# Substitutions in a minibinder against a protein-tyrosine-phosphatase

The target is a protein-tyrosine-phosphatase from unclassified Elusimicrobiota.

Target sequence: MKVLFVCTGNMCRSPAAEKMLLHAGGAGFEARSRGTAAQAYCKMPRQISAFLNRMGITDTAHTPTLITETDINWADLILVMETCHFEHLADKFPQSLRKMHLFLDYCNGLSGADLRDPMGKNDKAFEEVLTEIRVAVEQLVKKTDSGKTF

Starting binder sequence: MSEDEVFELYVENFRNSSVRNILLVLFLFFKFMLGKSDEEAKRLAKELYDEILSKSKSAEEFKREIVKAARKRYAEAKAARQ

Predicted starting complex, target first:
């Protein structure tokens, strides 16, 4: 299953989700993460790398990458972190509508819920958001393993 | 991609989304397909969503009625531009 995670900067939420899914889901998943406004010179914050390392994830290399139509076409499932990302993709890449969902709604049944952006906030905010991502990714793996497809 | 093809993608999303998420997709439908302002699209989406939700006995019925209403609104908008 090919999963595309989308946030604004592709620095925090979406790359964390990508790496957690590859770790938890094994060979059953391919994952990418992209940003609606990613800047390649930006770097994934140390708080993300540290959290991933504590999970046993050592491959924390990441370059923020702007979303393209090729990414949309590649994906079987598109998980956006916020309603504003949903709106952006519906406007710019309407073909995404067929396979696009809000991350927390799809994974945890938290209808209409945005996943908060921890950028510029303290370590506790990062820990909370990253824990939310871990729980949601675990649910995504269980949902797929139960024989449900999207 | 044609306008009709994009509309059918909205229909597909309505069928595959949670009941609560359909409010967001209705807003985007009014805004991007029917050309409404943000304020008008929010109002129209909420009005339609609430009306159909109050009359529906299941998620399946709700989604079926949302799709039916969306098709009617889309057809009316196309006719008005002709």

All structures and outcomes here are computed predictions, and none has been confirmed by experiment.

## V6F

The first mutant replaces V6, which sits in binder helix 1 against target P94, with phenylalanine. With V6F, predicted binding suffers greatly. The ring still meets P94, but binder M1 loses contact with target Q95. The site may have too little room for an aromatic side chain.

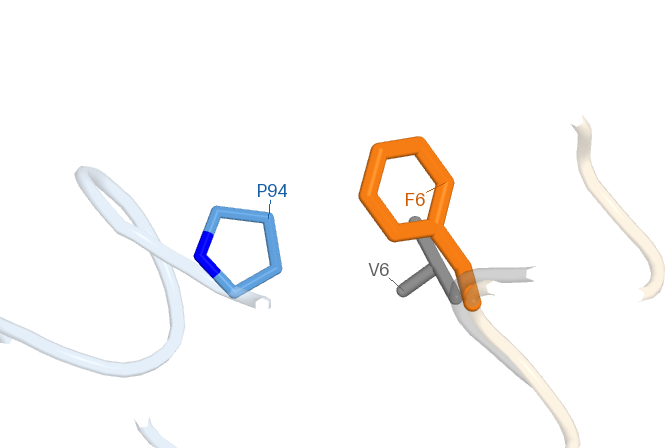
V6F beside target P94, with the old side chain in gray, the new one in orange and the target in blue. Only one of the repeated predictions is pictured each time, with dashes for its possible hydrogen bonds; the text goes by what most predictions agree on, which may be fewer bonds.

## F32K

F32, in binder helix 2, rests against target E87, A90 and D91. In silico, the F32K mutant's affinity declines relative to the parent sequence. Lysine forms salt bridges with E87 and D91 but gives up A90, and binder M1 again leaves target Q95. The charge pairs probably fail to repay the loss of the ring's broad packing surface.

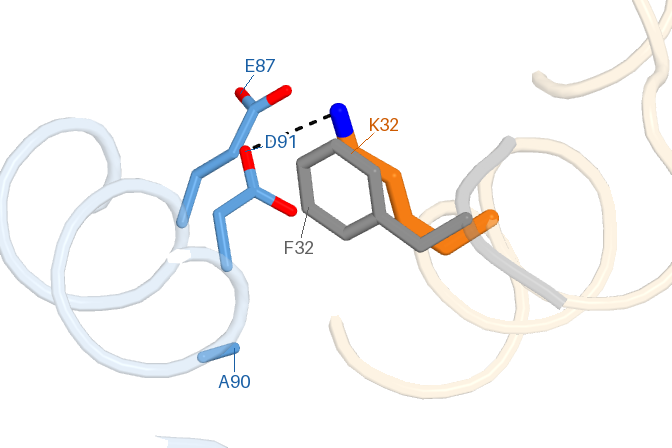
F32K with target E87, A90 and D91.

## N16H

N16, in binder helix 1, only grazes target R98 and H101. The N16H substitution is predicted to favor binding, and it joins the parent sequence. Histidine touches the same residues just as lightly, so the contacts do not explain the gain.

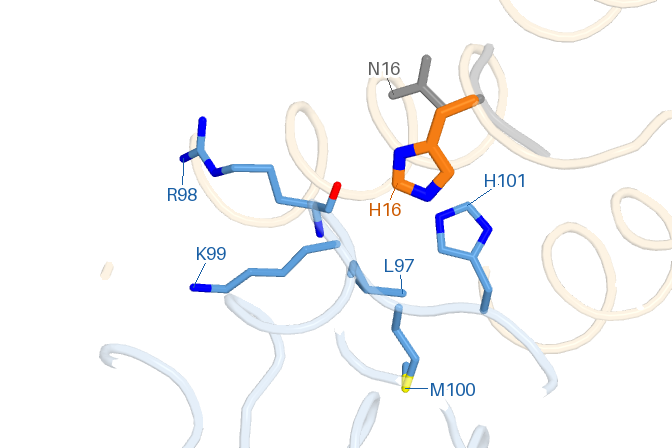
N16H beside target residues L97 to H101.

## L9K

L9, in binder helix 1, nestles against target Q95, L97 and R98. With L9K, modelled binding suffers severely. The mutant cannot be placed reliably on the target, so its contacts are unknown. A likely cause is the cost of putting a charge where leucine provides nonpolar packing, close to the positive R98.

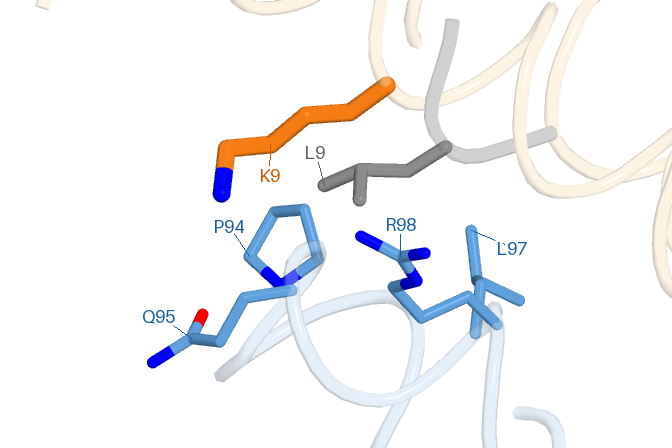
L9K with target P94, Q95, L97 and R98.

## R20N

R20, in binder helix 2, lies against S111 in a target loop. The R20N mutant's computed affinity falls below that of the parent sequence. Asparagine still touches S111, leaving the cause unclear, although its shorter side chain may cover the loop less well.

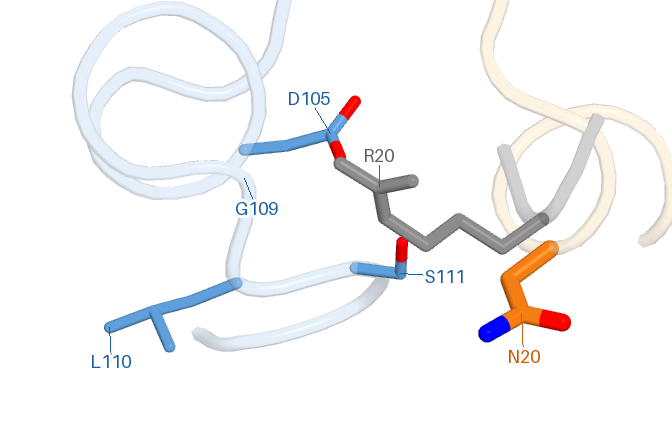
R20N with target D105, G109, L110 and S111.

## N13K

N13, in binder helix 1, hydrogen-bonds to the target backbone at L97 and M100. N13K has a neutral influence on predicted binding and is not retained. Lysine preserves both bonds and adds packing against L97, which may explain the tolerance. Among other shifts, the hydrogen bond to target D105 passes from binder S18 to binder N21.

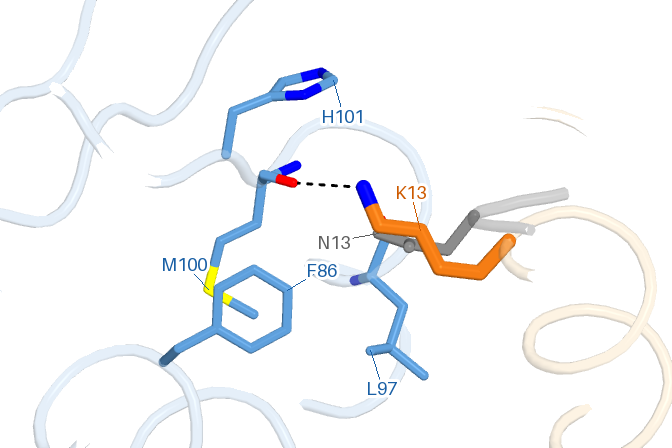
N13K with target F86, L97, M100 and H101.

## L28V

L28, in binder helix 2, contacts target F86 and E87. When it becomes valine, predicted binding suffers. Valine keeps both partners and adds target A90, while binder L24 and F27 gain contacts with target L102 and E87. These additions do not account for the decline. The shorter, β-branched valine may fit less snugly or suit the helix less well.

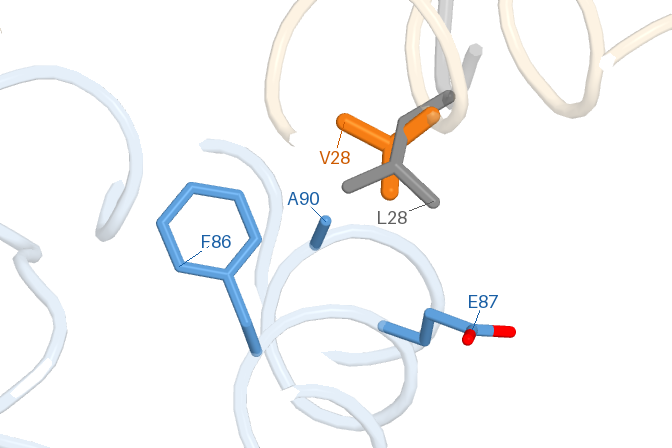
L28V with target F86, E87 and A90.

## H16E

Binder H16 brushes target R98 and H101, and this mutant replaces it with glutamate. In silico, affinity declines relative to the parent sequence. Glutamate keeps only a faint contact with H101 and forms no salt bridge with R98. It may therefore bring a charge to the interface without finding a partner for it.

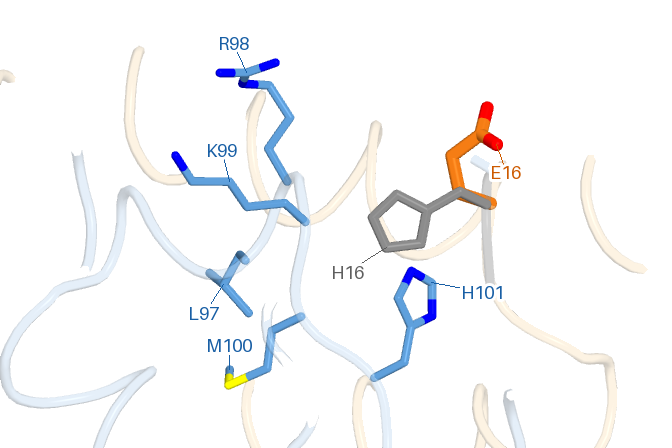
H16E beside target residues L97 to H101.

## N21Q

N21, in binder helix 2, makes only marginal contact with target F86, L102 and D105. N21Q is predicted to favor binding and is carried forward. Glutamine packs against F86 and hydrogen-bonds to the target backbone at M100 and L102, while binder L24 gains contact with L102. One extra methylene group apparently brings the amide within reach of the target strand.

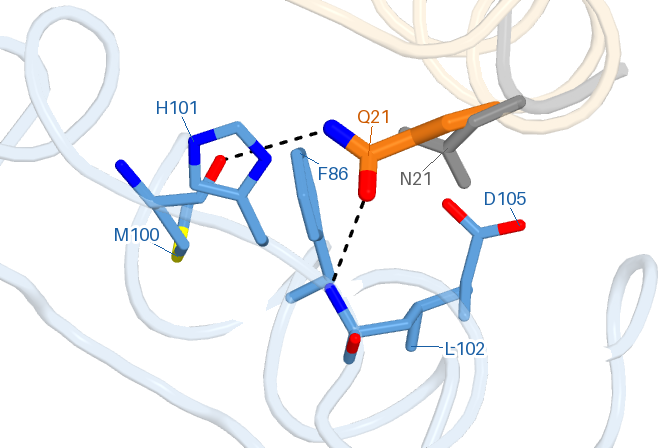
N21Q with target F86, M100, H101, L102 and D105.

## H16F and F27P

In the parent sequence, H16 now rests on target R98 and hydrogen-bonds to its backbone, while F27 in binder helix 2 skims target E87. With H16F and F27P together, predicted binding suffers greatly. Binder F16 lies against target R98, K99 and H101 without the hydrogen bond, binder P27 has no stable partner, and binder Q21 loses its packing with target F86. Proline may distort the helix, but the two effects cannot be separated.

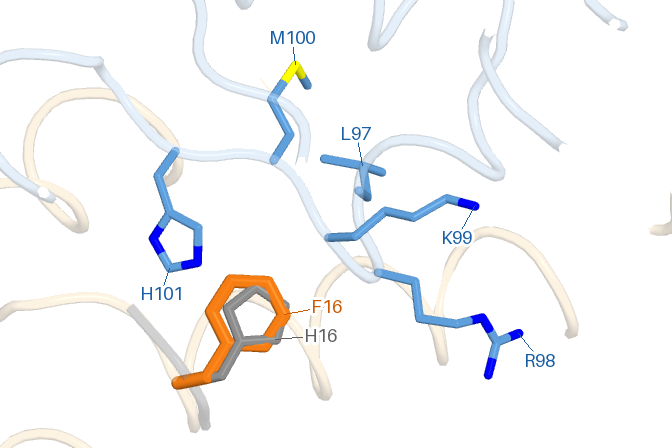
H16F beside target residues L97 to H101.

## S18R and Q21Y

S18, in a binder loop, hydrogen-bonds to target D105, and binder Q21 engages target F86, M100 and L102. The computed affinity of the mutant carrying S18R and Q21Y drops far below that of the parent sequence.

Arginine forms a salt bridge and a backbone hydrogen bond with D105. Tyrosine touches target F86, H101, L102 and D105 and keeps the L102 backbone bond, but neither it nor binder N13 bonds to M100. The two larger side chains may crowd the site, though neither is tested alone.

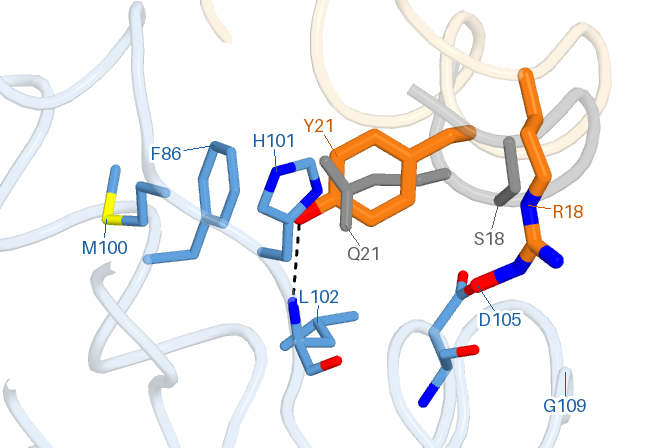
Q21Y and S18R with target F86, M100, H101, L102 and D105.

## N13S and F27R

Binder N13 bonds to the backbone of target L97 and M100, while binder F27 scarcely reaches target E87. Together, N13S and F27R favor binding in the model, and both enter the parent sequence. Serine gives up the M100 bond but keeps the L97 bond and packs against that residue. Arginine forms a salt bridge with E87. This charge pair is a plausible source of the gain, but either substitution could be responsible.

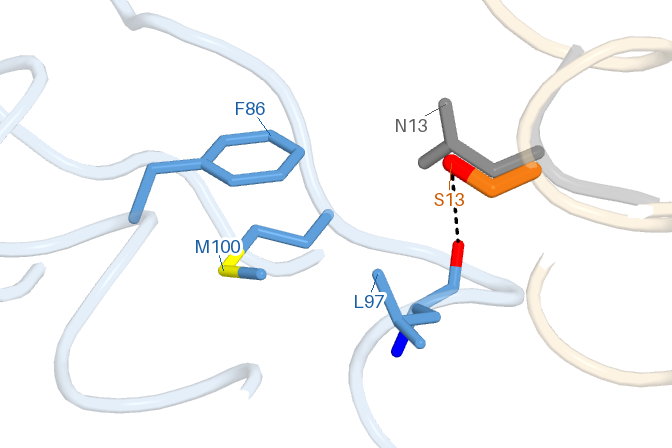
N13S with target F86, L97 and M100.

## L9F and R27P

Binder L9 now contacts target P94, Q95, L97 and R98, and binder R27 pairs with target E87. With L9F and R27P, predicted binding suffers. Phenylalanine loses R98 and proline removes the salt bridge, although binder M1 gains contact with P94. Either loss, or strain from proline in helix 2, could explain the result.

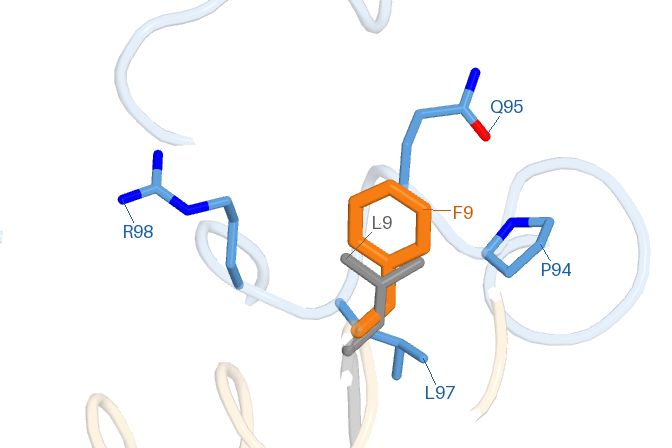
L9F with target P94, Q95, L97 and R98.

## V6E

Binder V6 still leans on target P94. In silico, the V6E mutant's affinity is on par with the parent sequence, which keeps valine. Glutamate maintains the P94 contact. Considered alongside V6F, this suggests a partly exposed position that accepts a flexible, charged side chain more readily than a bulky ring.

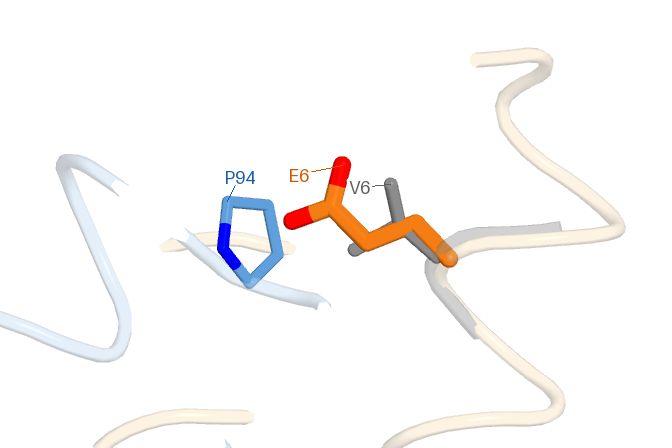
V6E beside target P94.

## R20Q

Binder R20, which touches target S111, becomes glutamine in this mutant. The substitution has a neutral influence on predicted binding, and arginine stays. The S111 contact persists. Because glutamine is tolerated and the shorter asparagine is not, reach may matter more here than positive charge.

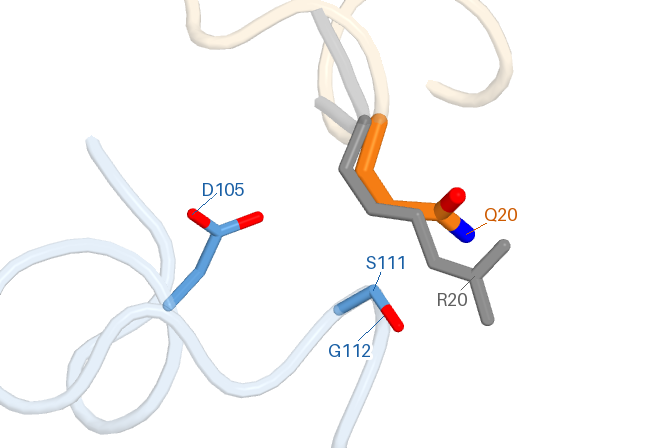
R20Q with target D105, S111 and G112.

## V25M

V25, in binder helix 2, sits against target F86. With V25M, modelled binding suffers. Methionine keeps F86 and extends to target L97, while binder L9 loses contact with target Q95. The longer side chain may disturb the neighboring packing of helix 1.

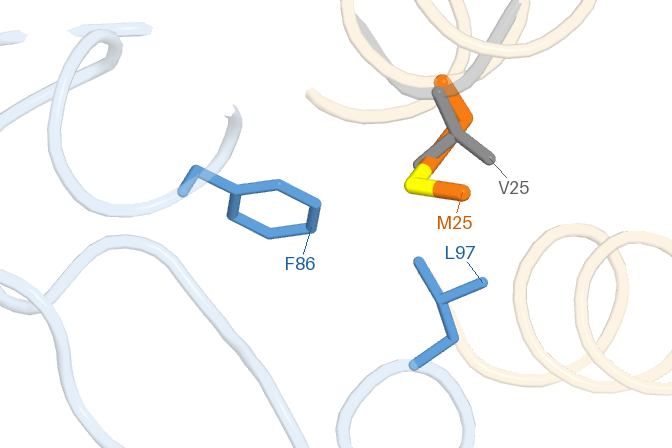
V25M with target F86 and L97.

## H16N

Binder H16 hydrogen-bonds to the backbone of target R98, and H16N restores the starting residue. The mutant's computed affinity is about level with the parent sequence, which keeps histidine. Asparagine makes the same bond, although binder L9 loses contact with R98. The earlier advantage of histidine thus seems to depend on the surrounding binder sequence, which has since changed.

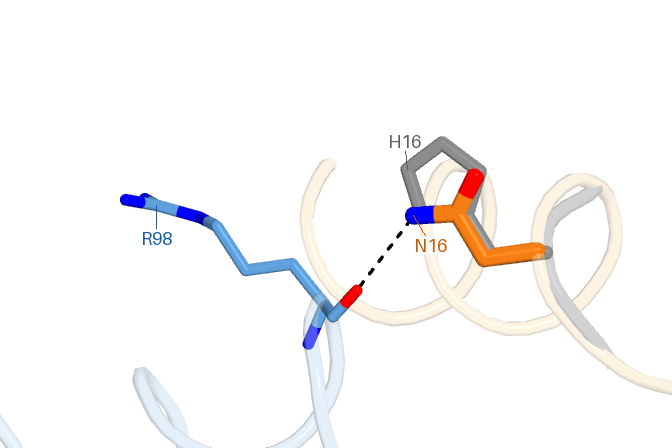
H16N beside target R98.

## S18R and Q21R

Binder S18 bonds to target D105, while binder Q21 touches target F86 and bonds to the backbone of target M100 and L102. Arginine at both positions is predicted to strongly disfavor binding. Those hydrogen bonds vanish, leaving only glancing contacts. Binder L9 also loses target L97 and R98, and binder L24 loses target T83. Together, the two long, charged side chains appear to loosen the seating of both helices.

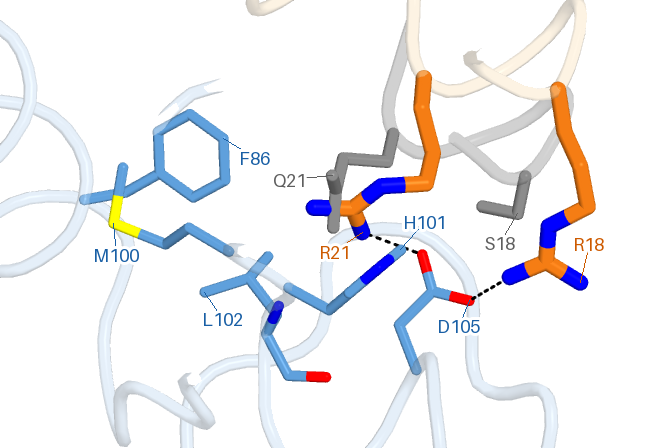
Q21R and S18R with target F86, M100, H101, L102 and D105.

## Q21V and L28Y

Binder Q21 engages target F86, M100 and L102, and binder L28 lies over target F86 and E87. With Q21V and L28Y, predicted binding suffers greatly. Valine, whose side chain cannot form hydrogen bonds, touches only target D105, whereas tyrosine keeps the partners of leucine. Binder F32 gains target A90, but binder L9 and L24 lose target P94 and L102. The missing backbone bonds are a likely cause, though the bulk of tyrosine may contribute.

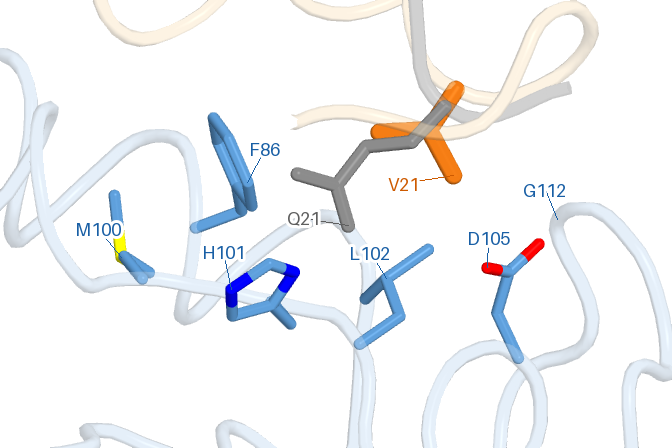
Q21V with target F86, M100, H101, L102 and D105.

## The design with N13S, N16H, N21Q and F27R

The best design carries these four substitutions. Its interface is modelled with confidence, and its predicted binding is far better than that of the starting binder.

Final binder sequence: MSEDEVFELYVESFRHSSVRQILLVLRLFFKFMLGKSDEEAKRLAKELYDEILSKSKSAEEFKREIVKAARKRYAEAKAARQ

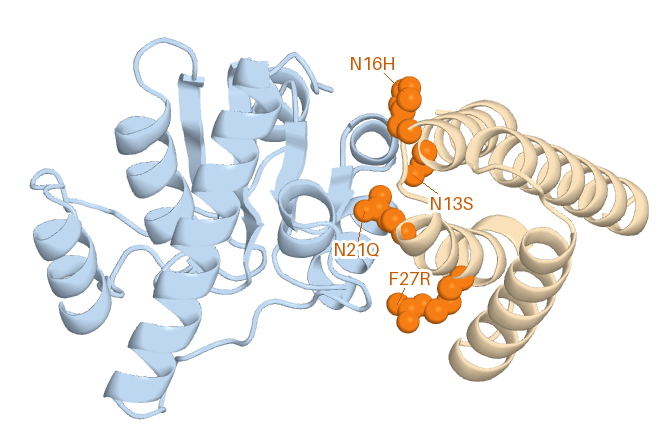
The final complex, with the target in pale blue, the binder in pale orange and the side chains that differ from the start as orange spheres.

## What the target wants from a binder

The predictions favor well-fitted nonpolar side chains against the target's helical surface. Binder L9 covers target P94, Q95, L97 and R98, with binder V6 and Y10 alongside. Binder L24, V25 and L28 gather around target F86, and phenylalanine at binder position 32 is preferred to lysine despite its acidic neighbors.

They also favor polar groups that reach the target backbone. The clearest case is glutamine at binder position 21, bonding to target M100 and L102. Binder positions 13 and 16 make backbone bonds too, and each accepts more than one polar residue. Binder S18 bonds to target D105, while binder R27 and K31 pair with target E87, although the benefit of R27 is seen only together with S13. Binder positions 6 and 20 allow some freedom, tolerating glutamate and glutamine respectively.

On the binder, the predictions argue against phenylalanine at 6, lysine at 9, glutamate at 16, a longer side chain at 25, and shortening to asparagine at 20 or valine at 28. Replacing Q21, or introducing arginine at 18 or proline at 27, also looks unfavorable, though that evidence comes only from double mutants. Added contacts alone are a poor guide, and the predictions tend to favor substitutions that preserve the packing and backbone hydrogen bonds already in place.